# Fitting a Minibinder to a Charged Helical Surface

An arginine stands out from the helical surface of our target, a rubrerythrin diiron-binding domain-containing protein. It offers a binder both a charged tip to pair with and a long hydrocarbon stem to rest against.

The target: MSHKLNMVNHEMIQEKIGEAIGLEMAAQNAVETLNSRGLLEKEQVEKLSKMKDEAGKQEDEMKELVEELTESDGFDSSKIEEKADETAEKVSQMMDTYLGEDPDTQEALEFLCLAEGGEVTHYEVLNSVAKEVKNKKFGTRVRSILAEEKRHLNLCTKLAKQNATSA

The starting 87-residue minibinder: SPDPLLELLDRLNEAKSVEEVIAVVKKYGYKALMDNPEIETAEDVKLVAEVAQKNTRNALEDNGGTQADIDAQDKVIEDLKQERLAQ

Predicted complex (target, then binder):
Amino acid sequence: MSHKLNMVNHEMIQEKIGEAIGLEMAAQNAVETLNSRGLLEKEQVEKLSKMKDEAGKQEDEMKELVEELTESDGFDSSKIEEKADETAEKVSQMMDTYLGEDPDTQEALEFLCLAEGGEVTHYEVLNSVAKEVKNKKFGTRVRSILAEEKRHLNLCTKLAKQNATSA
Amino acid sequence: SPDPLLELLDRLNEAKSVEEVIAVVKKYGYKALMDNPEIETAEDVKLVAEVAQKNTRNALEDNGGTQADIDAQDKVIEDLKQERLAQ
Repeated sequence: MSHKLNMVNHEMIQEKIGEAIGLEMAAQNAVETLNSRGLLEKEQVEKLSKMKDEAGKQEDEMKELVEELTESDGFDSSKIEEKADETAEKVSQMMDTYLGEDPDTQEALEFLCLAEGGEVTHYEVLNSVAKEVKNKKFGTRVRSILAEEKRHLNLCTKLAKQNATSA
Repeated sequence: SPDPLLELLDRLNEAKSVEEVIAVVKKYGYKALMDNPEIETAEDVKLVAEVAQKNTRNALEDNGGTQADIDAQDKVIEDLKQERLAQ
């Protein structure tokens, strides 16, 4: 009885892949935007620039995987791309709303925590349904990226905590 | 969870020193390559090893590891990979 309740459909997985790519794009844009606004200290910029580069590689890895999934599992790459663009735009708007008129470094770092938490959540969901995808590389790649997103959330959390305790 | 790869990766993220990373690779790298029911093919072994090496390098860099530390753990994982491929 209970195993019937875990049915996963192809469209939901397709949407989550698009959202994950869009969140990688949004994380890169967020780091760049917050830095250009002078909201990040020098040491924070150095660590977050590495995170930005890693998010770019994750975006590329996921896009390459999507090309394989269109062949192996029939996913629609144009719908995935559309969802990614839509998600990146939504996160940009959420950042503007969250920060408001006169943000400070603490608010900037806490927004990055929210963004990276969203990426962790999306990859957790993808990992939970990885067996539904015919392409065997999907699960292993998803677990690799999930671990990296947890690492990025840990970085953002550490920076936010350090900033909150500085005089 | 019965996911030895994810456990390795989570433990790498929790490590706070080079010494802890080394201990994690020794124990959980072994499990991820040698005691992992999701590995079915030689290609699975290669991909899991690649992922383990990438994440170990990240953990070493995050904890102040040297290139010598990275090379040593790359070799540990490479040796496990070759041992598994020989089965």

That arginine is target Arg143, in a site rich in positive charge. Each variant below alters the binder and is compared with the reference, the best design so far. All structures and outcomes come from computation, not experiment.

## 1. N55H+N58R

Problem: On binder helix 3, Asn55 grazes target Ser144 and Ala147, while Asn58 rests against target Arg151. Should we worry that N55H+N58R might wreck predicted binding?

Solution: Yes, binding is predicted to worsen greatly. No reliable bound arrangement emerges, so contacts cannot explain why.

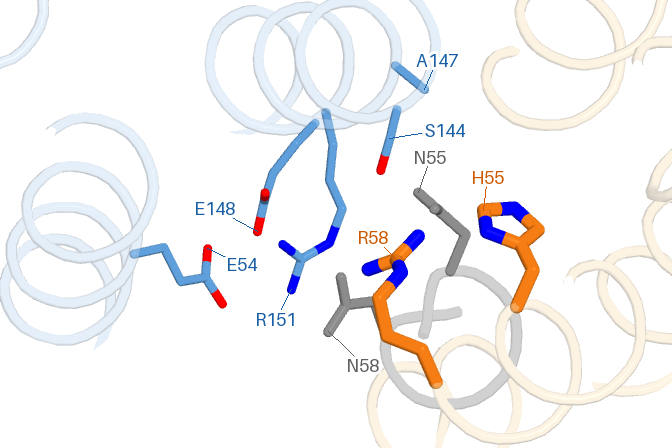
N55H+N58R overlaid on the reference pose, with old side chains gray, new ones orange, and target residues including Ser144 and Arg151 blue. The close-ups each come from a single predicted structure, whose polar contacts are dashed; the text goes by what most predictions agree on, which may be fewer bonds.

## 2. D3E+L6D

Problem: Binder Asp3 and Leu6 both lean on target Arg143, with Asp3 adding a salt bridge. Is D3E+L6D expected to bind more poorly?

Solution: Yes, far more poorly in the prediction, which cannot place the binder confidently. Losing leucine's nonpolar contact may contribute, but the substitutions are not tested separately.

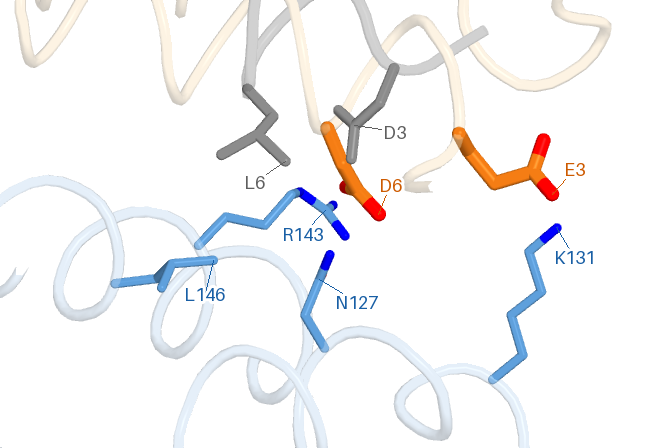
D3E+L6D overlaid on the reference pose, near target Arg143 and Leu146.

## 3. E38Q+V51Q

Problem: Binder loop residue Glu38 skims target Lys131 and Arg143, and Val51 on binder helix 3 sits against target Ser144. Does E38Q+V51Q impair modelled binding?

Solution: Yes, modelled binding is severely impaired, and the binder's placement is uncertain. Perhaps glutamine fits poorly in the compact valine's space, though either substitution could be responsible.

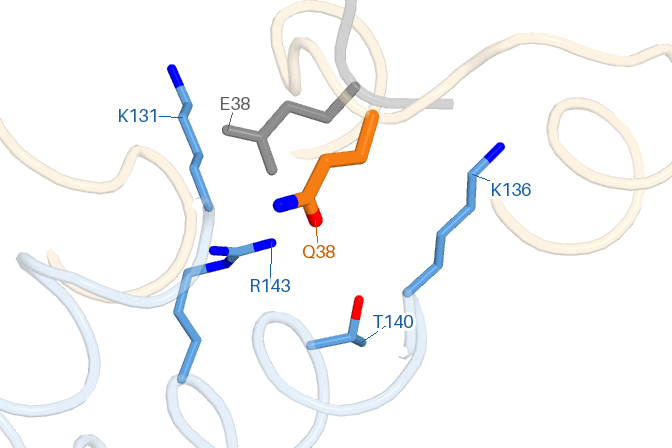
E38Q overlaid on the reference pose, near target Lys131, Lys136 and Arg143.

## 4. L47D

Problem: Leu47 on binder helix 3 lies against target Lys137 and Thr140. Is L47D predicted to strengthen or weaken binding?

Solution: It is predicted to strengthen it, and L47D joins the reference. Binder Asp47 keeps only the contact with target Lys137. No salt bridge appears, but a negative charge probably suits this lysine-rich neighbourhood.

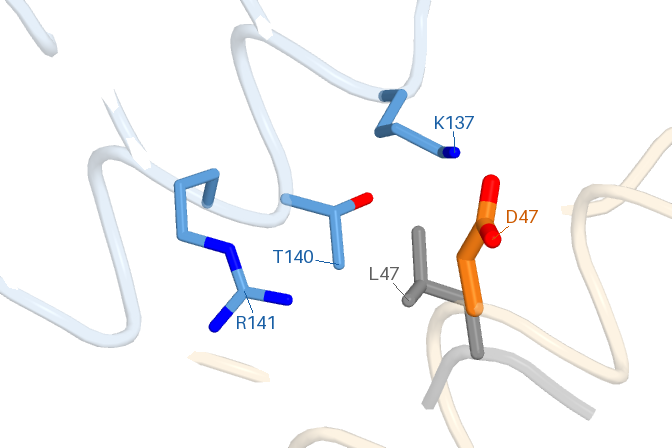
L47D beside target Lys137, Thr140 and Arg141.

## 5. E40W+N58W

Problem: Binder loop residue Glu40 forms a salt bridge with target Lys136, and binder Asn58 touches target Arg151. Is E40W+N58W a worry for predicted binding?

Solution: Yes, binding is expected to worsen. Binder Trp58 meets target Glu148 and Arg151, but binder Trp40 hardly reaches target Lys136, which also loses its bridge to binder Asp44. Those lost charge pairs may outweigh the added packing.

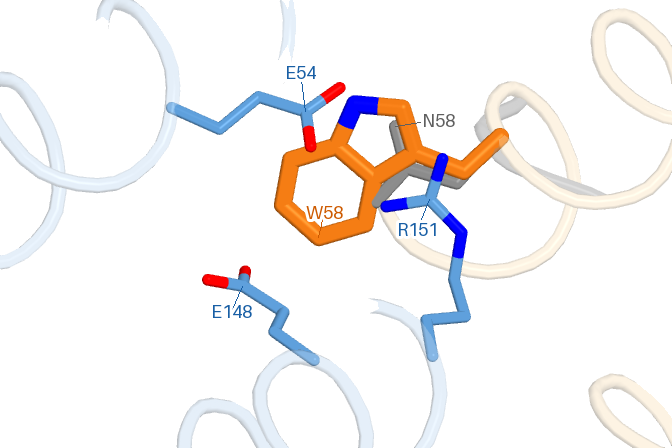
N58W beside target Glu54, Glu148 and Arg151.

## 6. V48E+K54R

Problem: On binder helix 3, Val48 brushes target Thr140, and Lys54 pairs with target Glu61 and Glu148. Would a colleague be right to expect poorer binding from V48E+K54R?

Solution: Yes, computed binding is much poorer. Binder Glu48 bridges to target Arg143, and binder Arg54 keeps both acidic partners but approaches target Arg141. That repulsion may contribute, along with contacts lost at binder Leu9, Val51 and Asn55.

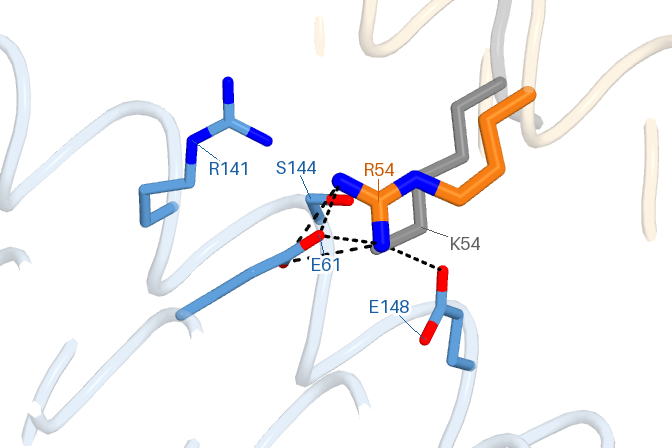
K54R among target Glu61, Arg141 and Glu148.

## 7. L9V+D10N

Problem: On binder helix 1, Leu9 contacts target Arg143 and Ala147, and Asp10 bridges to target Lys150. Is predicted binding impaired by L9V+D10N?

Solution: Yes, the predicted loss is large, with no dependable bound structure. Shortening the leucine and neutralizing the aspartate could each loosen this helix's hold.

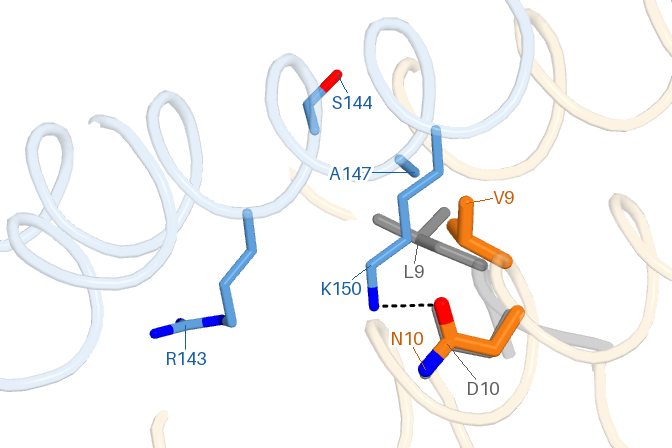
L9V+D10N near target Arg143, Ala147 and Lys150.

## 8. N13M

Problem: Asn13 on binder helix 1 hydrogen-bonds to the backbone of target Ala147. Should we expect N13M to strengthen or weaken binding?

Solution: It is predicted to weaken it. Binder Met13 rests on target Lys150, and binder Glu43 gains a bridge to target Lys137. Neither apparently replaces the hydrogen bond, which methionine's side chain cannot donate.

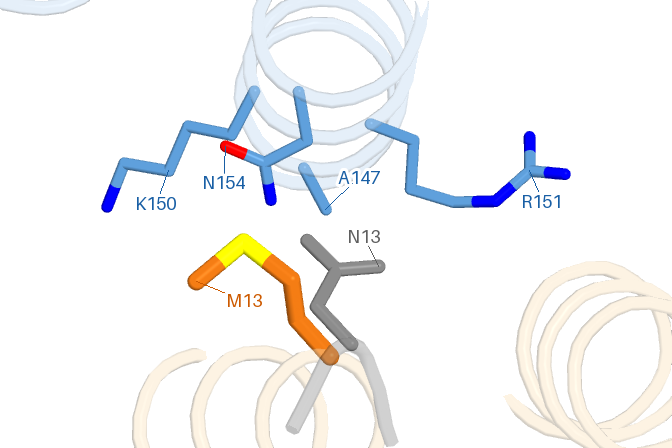
N13M beside target Ala147 and Lys150.

## 9. N55H+D74L

Problem: Binder Asn55 now hydrogen-bonds to target Ser144, while Asp74 on binder helix 4 has no lasting target contact. Should we fear for predicted binding with N55H+D74L?

Solution: No, binding is predicted to improve, and both substitutions enter the reference. Binder His55 hydrogen-bonds to the side chain and backbone of target Ser144, nestling against it, Ala147 and Glu148. Binder Leu6 gains target Leu146, while binder Leu9 leaves target Arg143. A ring that both bonds and packs plausibly helps, though D74L may contribute.

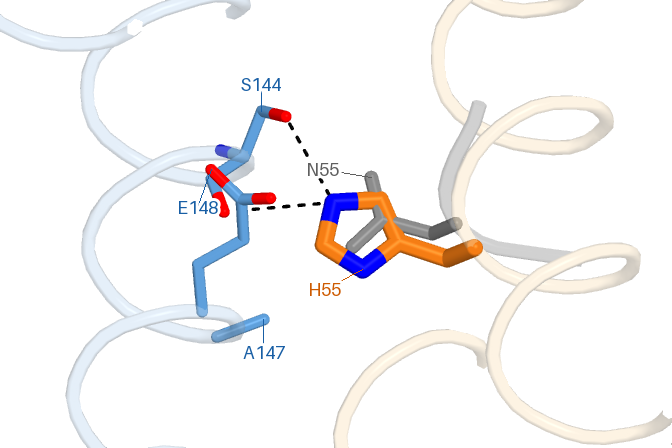
N55H beside target Ser144, Ala147 and Glu148.

## 10. N13Y

Problem: Binder Asn13 still bonds to the backbone of target Ala147. Is it true that N13Y is predicted to bind more poorly?

Solution: Yes, predicted binding falls sharply. Binder Tyr13 spreads over target Lys150, Arg151 and Asn154, while binder Leu6 and Asp44 lose contacts. As with methionine, extra packing seems a poor trade for the backbone bond.

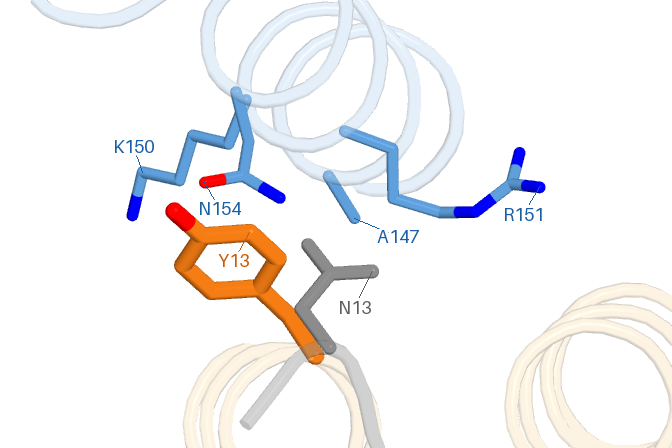
N13Y near target Ala147, Lys150, Arg151 and Asn154.

## 11. L9I+E40Q

Problem: Binder Leu9 touches target Ala147, and binder Glu40 pairs with target Lys136. Does L9I+E40Q impair computed binding?

Solution: Yes, computed binding is heavily impaired, despite new contacts elsewhere. Binder Ile9 still meets target Ala147, but the bridges at binder positions 10 and 40 vanish. Isoleucine's branching near the backbone may shift helix 1, although the lost charge could also matter.

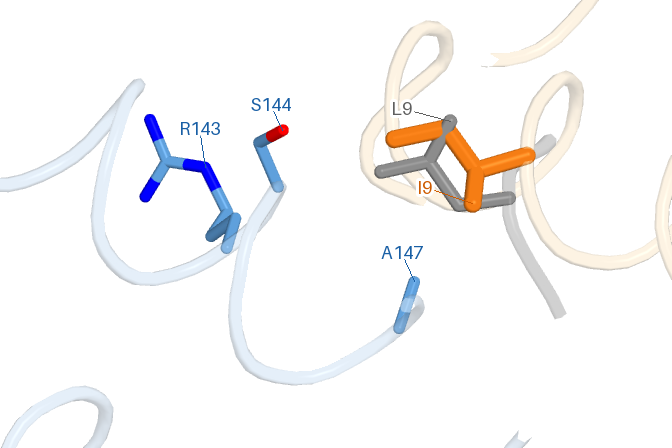
L9I near target Arg143, Ser144 and Ala147.

## 12. N58Y

Problem: Binder Asn58 lies along target Arg151. Is N58Y predicted to tighten or loosen binding?

Solution: Neither; predicted binding stays about the same, and the reference stands. Binder Tyr58 touches target Glu54, Glu148 and Arg151 and hydrogen-bonds to Glu148. The contacts do not explain why nothing is gained.

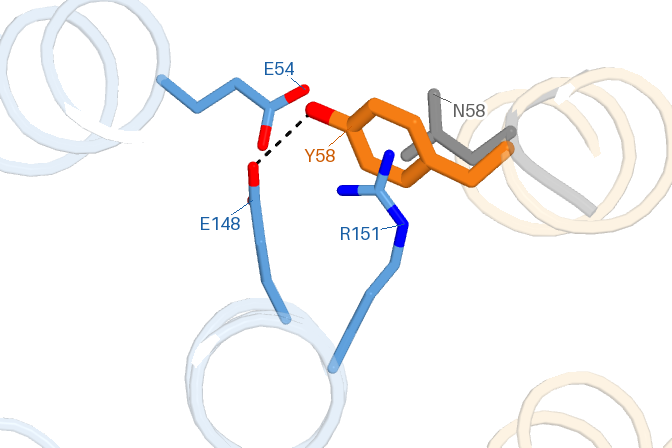
N58Y beside target Glu54, Glu148 and Arg151.

## 13. P37E+N58R

Problem: Binder loop residue Pro37 makes no consistent target contact, and binder Asn58 meets target Arg151. Should we worry about predicted binding with P37E+N58R?

Solution: No, binding is expected to improve, and both are carried forward. Binder Arg58 rests on target Arg151 despite their like charges. Binder Asp3 gains a hydrogen bond to target Asn127, and binder Asn13 reaches target Arg151. Target Lys136 loses its bridges to binder Glu40 and Asp44 but is paired with binder Glu38.

These shifts single out neither substitution. His55 and Arg58 fare badly together in variant 1, so their effect seems to depend on the surrounding sequence.

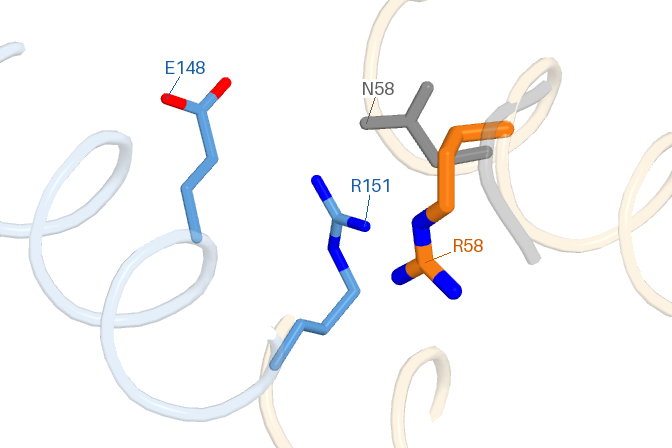
N58R beside target Glu148 and Arg151.

## 14. H55V

Problem: Binder His55 bonds to target Ser144 and presses against target Glu148. A colleague expects H55V to bind more poorly; does the prediction agree?

Solution: Yes, modelled binding is far weaker. Binder Val55 makes no stable target contact, and binder Lys54 loses its bridge to target Glu148, though others form nearby. Valine is probably too short, and its side chain cannot hydrogen-bond.

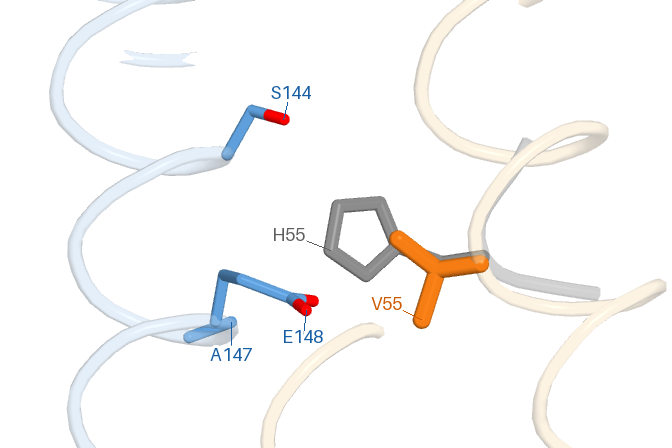
H55V near target Ser144, Ala147 and Glu148.

## 15. D3W+V48S

Problem: Binder Asp3, in the opening loop, engages target Asn127 and Arg143, while binder Val48 grazes target Thr140. Is predicted binding impaired by D3W+V48S?

Solution: Yes, predicted binding suffers greatly. Binder Trp3 lies on target Lys131 and Arg143 without aspartate's polar bonds, and binder Ser48 remains marginal. Binder Leu5 leaves target Thr140 and Arg143. These losses probably hurt, though V48S may share responsibility.

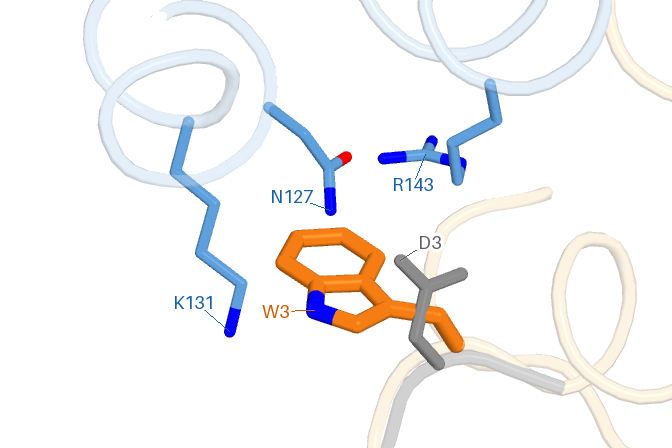
D3W near target Asn127, Lys131 and Arg143.

## 16. D3K+R58Q

Problem: Binder Asp3 bridges to target Arg143, and binder Arg58 adjoins target Arg151. Is D3K+R58Q predicted to strengthen or weaken binding?

Solution: It is predicted to weaken it. Binder Gln58 keeps its predecessor's packing, but binder Lys3 puts positive charge beside target Arg143. Turning attraction into repulsion is a likely cause, though it is not isolated here.

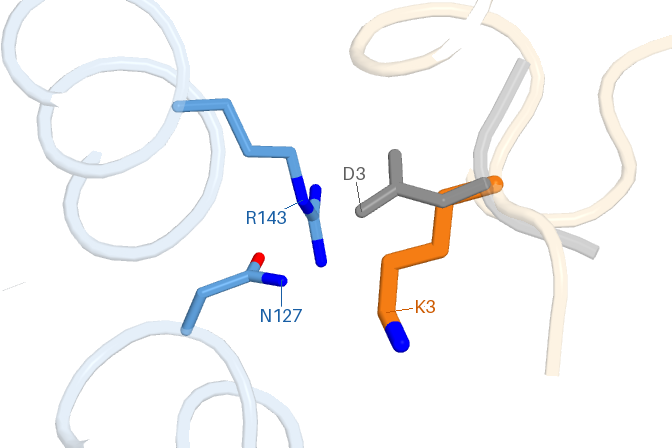
D3K beside target Asn127 and Arg143.

## 17. A23S

Problem: Ala23 on binder helix 2 has no persistent target contact. Is A23S cause for concern about predicted binding?

Solution: No, it seems to leave predicted binding alone, and it is not kept. The serine also stays clear of the target, which probably explains the result.

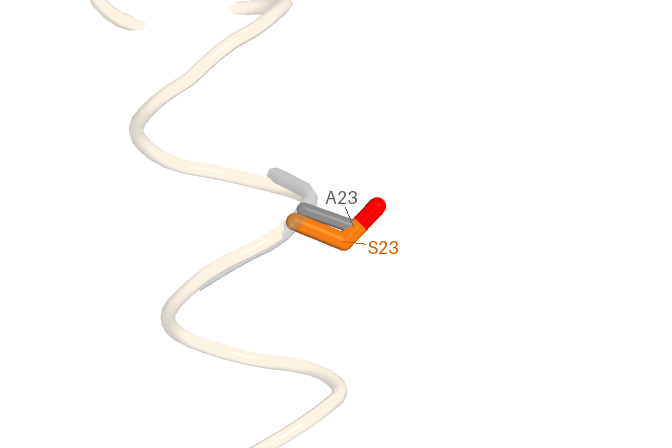
A23S, with no target residue close enough to draw.

## What this target wants

The best design carries P37E+L47D+N55H+N58R+D74L. It is predicted to bind far better than the start, with a confidently modelled interface.

Its sequence: SPDPLLELLDRLNEAKSVEEVIAVVKKYGYKALMDNEEIETAEDVKDVAEVAQKHTRRALEDNGGTQADIDAQLKVIEDLKQERLAQ

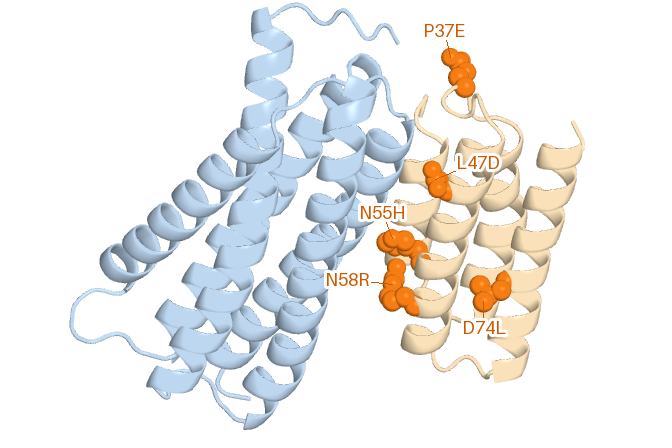
The final complex, with the target pale blue, the binder pale orange and substituted side chains as orange spheres.

Along the binder's opening loop and helix 1, the predictions favor acidic residues flanking leucines. Binder Asp3 and Asp10 pair with target Arg143 and Lys150, while binder Leu5, Leu6 and Leu9 cover target Thr140, Arg143, Leu146 and Ala147. Binder Asn13 supplies a small amide that bonds to the target's backbone.

On binder helix 3, they favor aspartate at 47 beside target Lys137, compact valine at 51, lysine at 54 for target Glu61 and Glu148, and histidine at 55 for target Ser144. Binder position 58 looks more permissive. The evidence is clearest at positions 13, 47 and 55, where single substitutions change the outcome.

The predictions discourage trading the hydrogen bonds at binder positions 13 and 55 for nonpolar surface. Less certainly, since those substitutions come in pairs, they also discourage disturbing the helix 1 leucines or removing the negative charge facing target Arg143.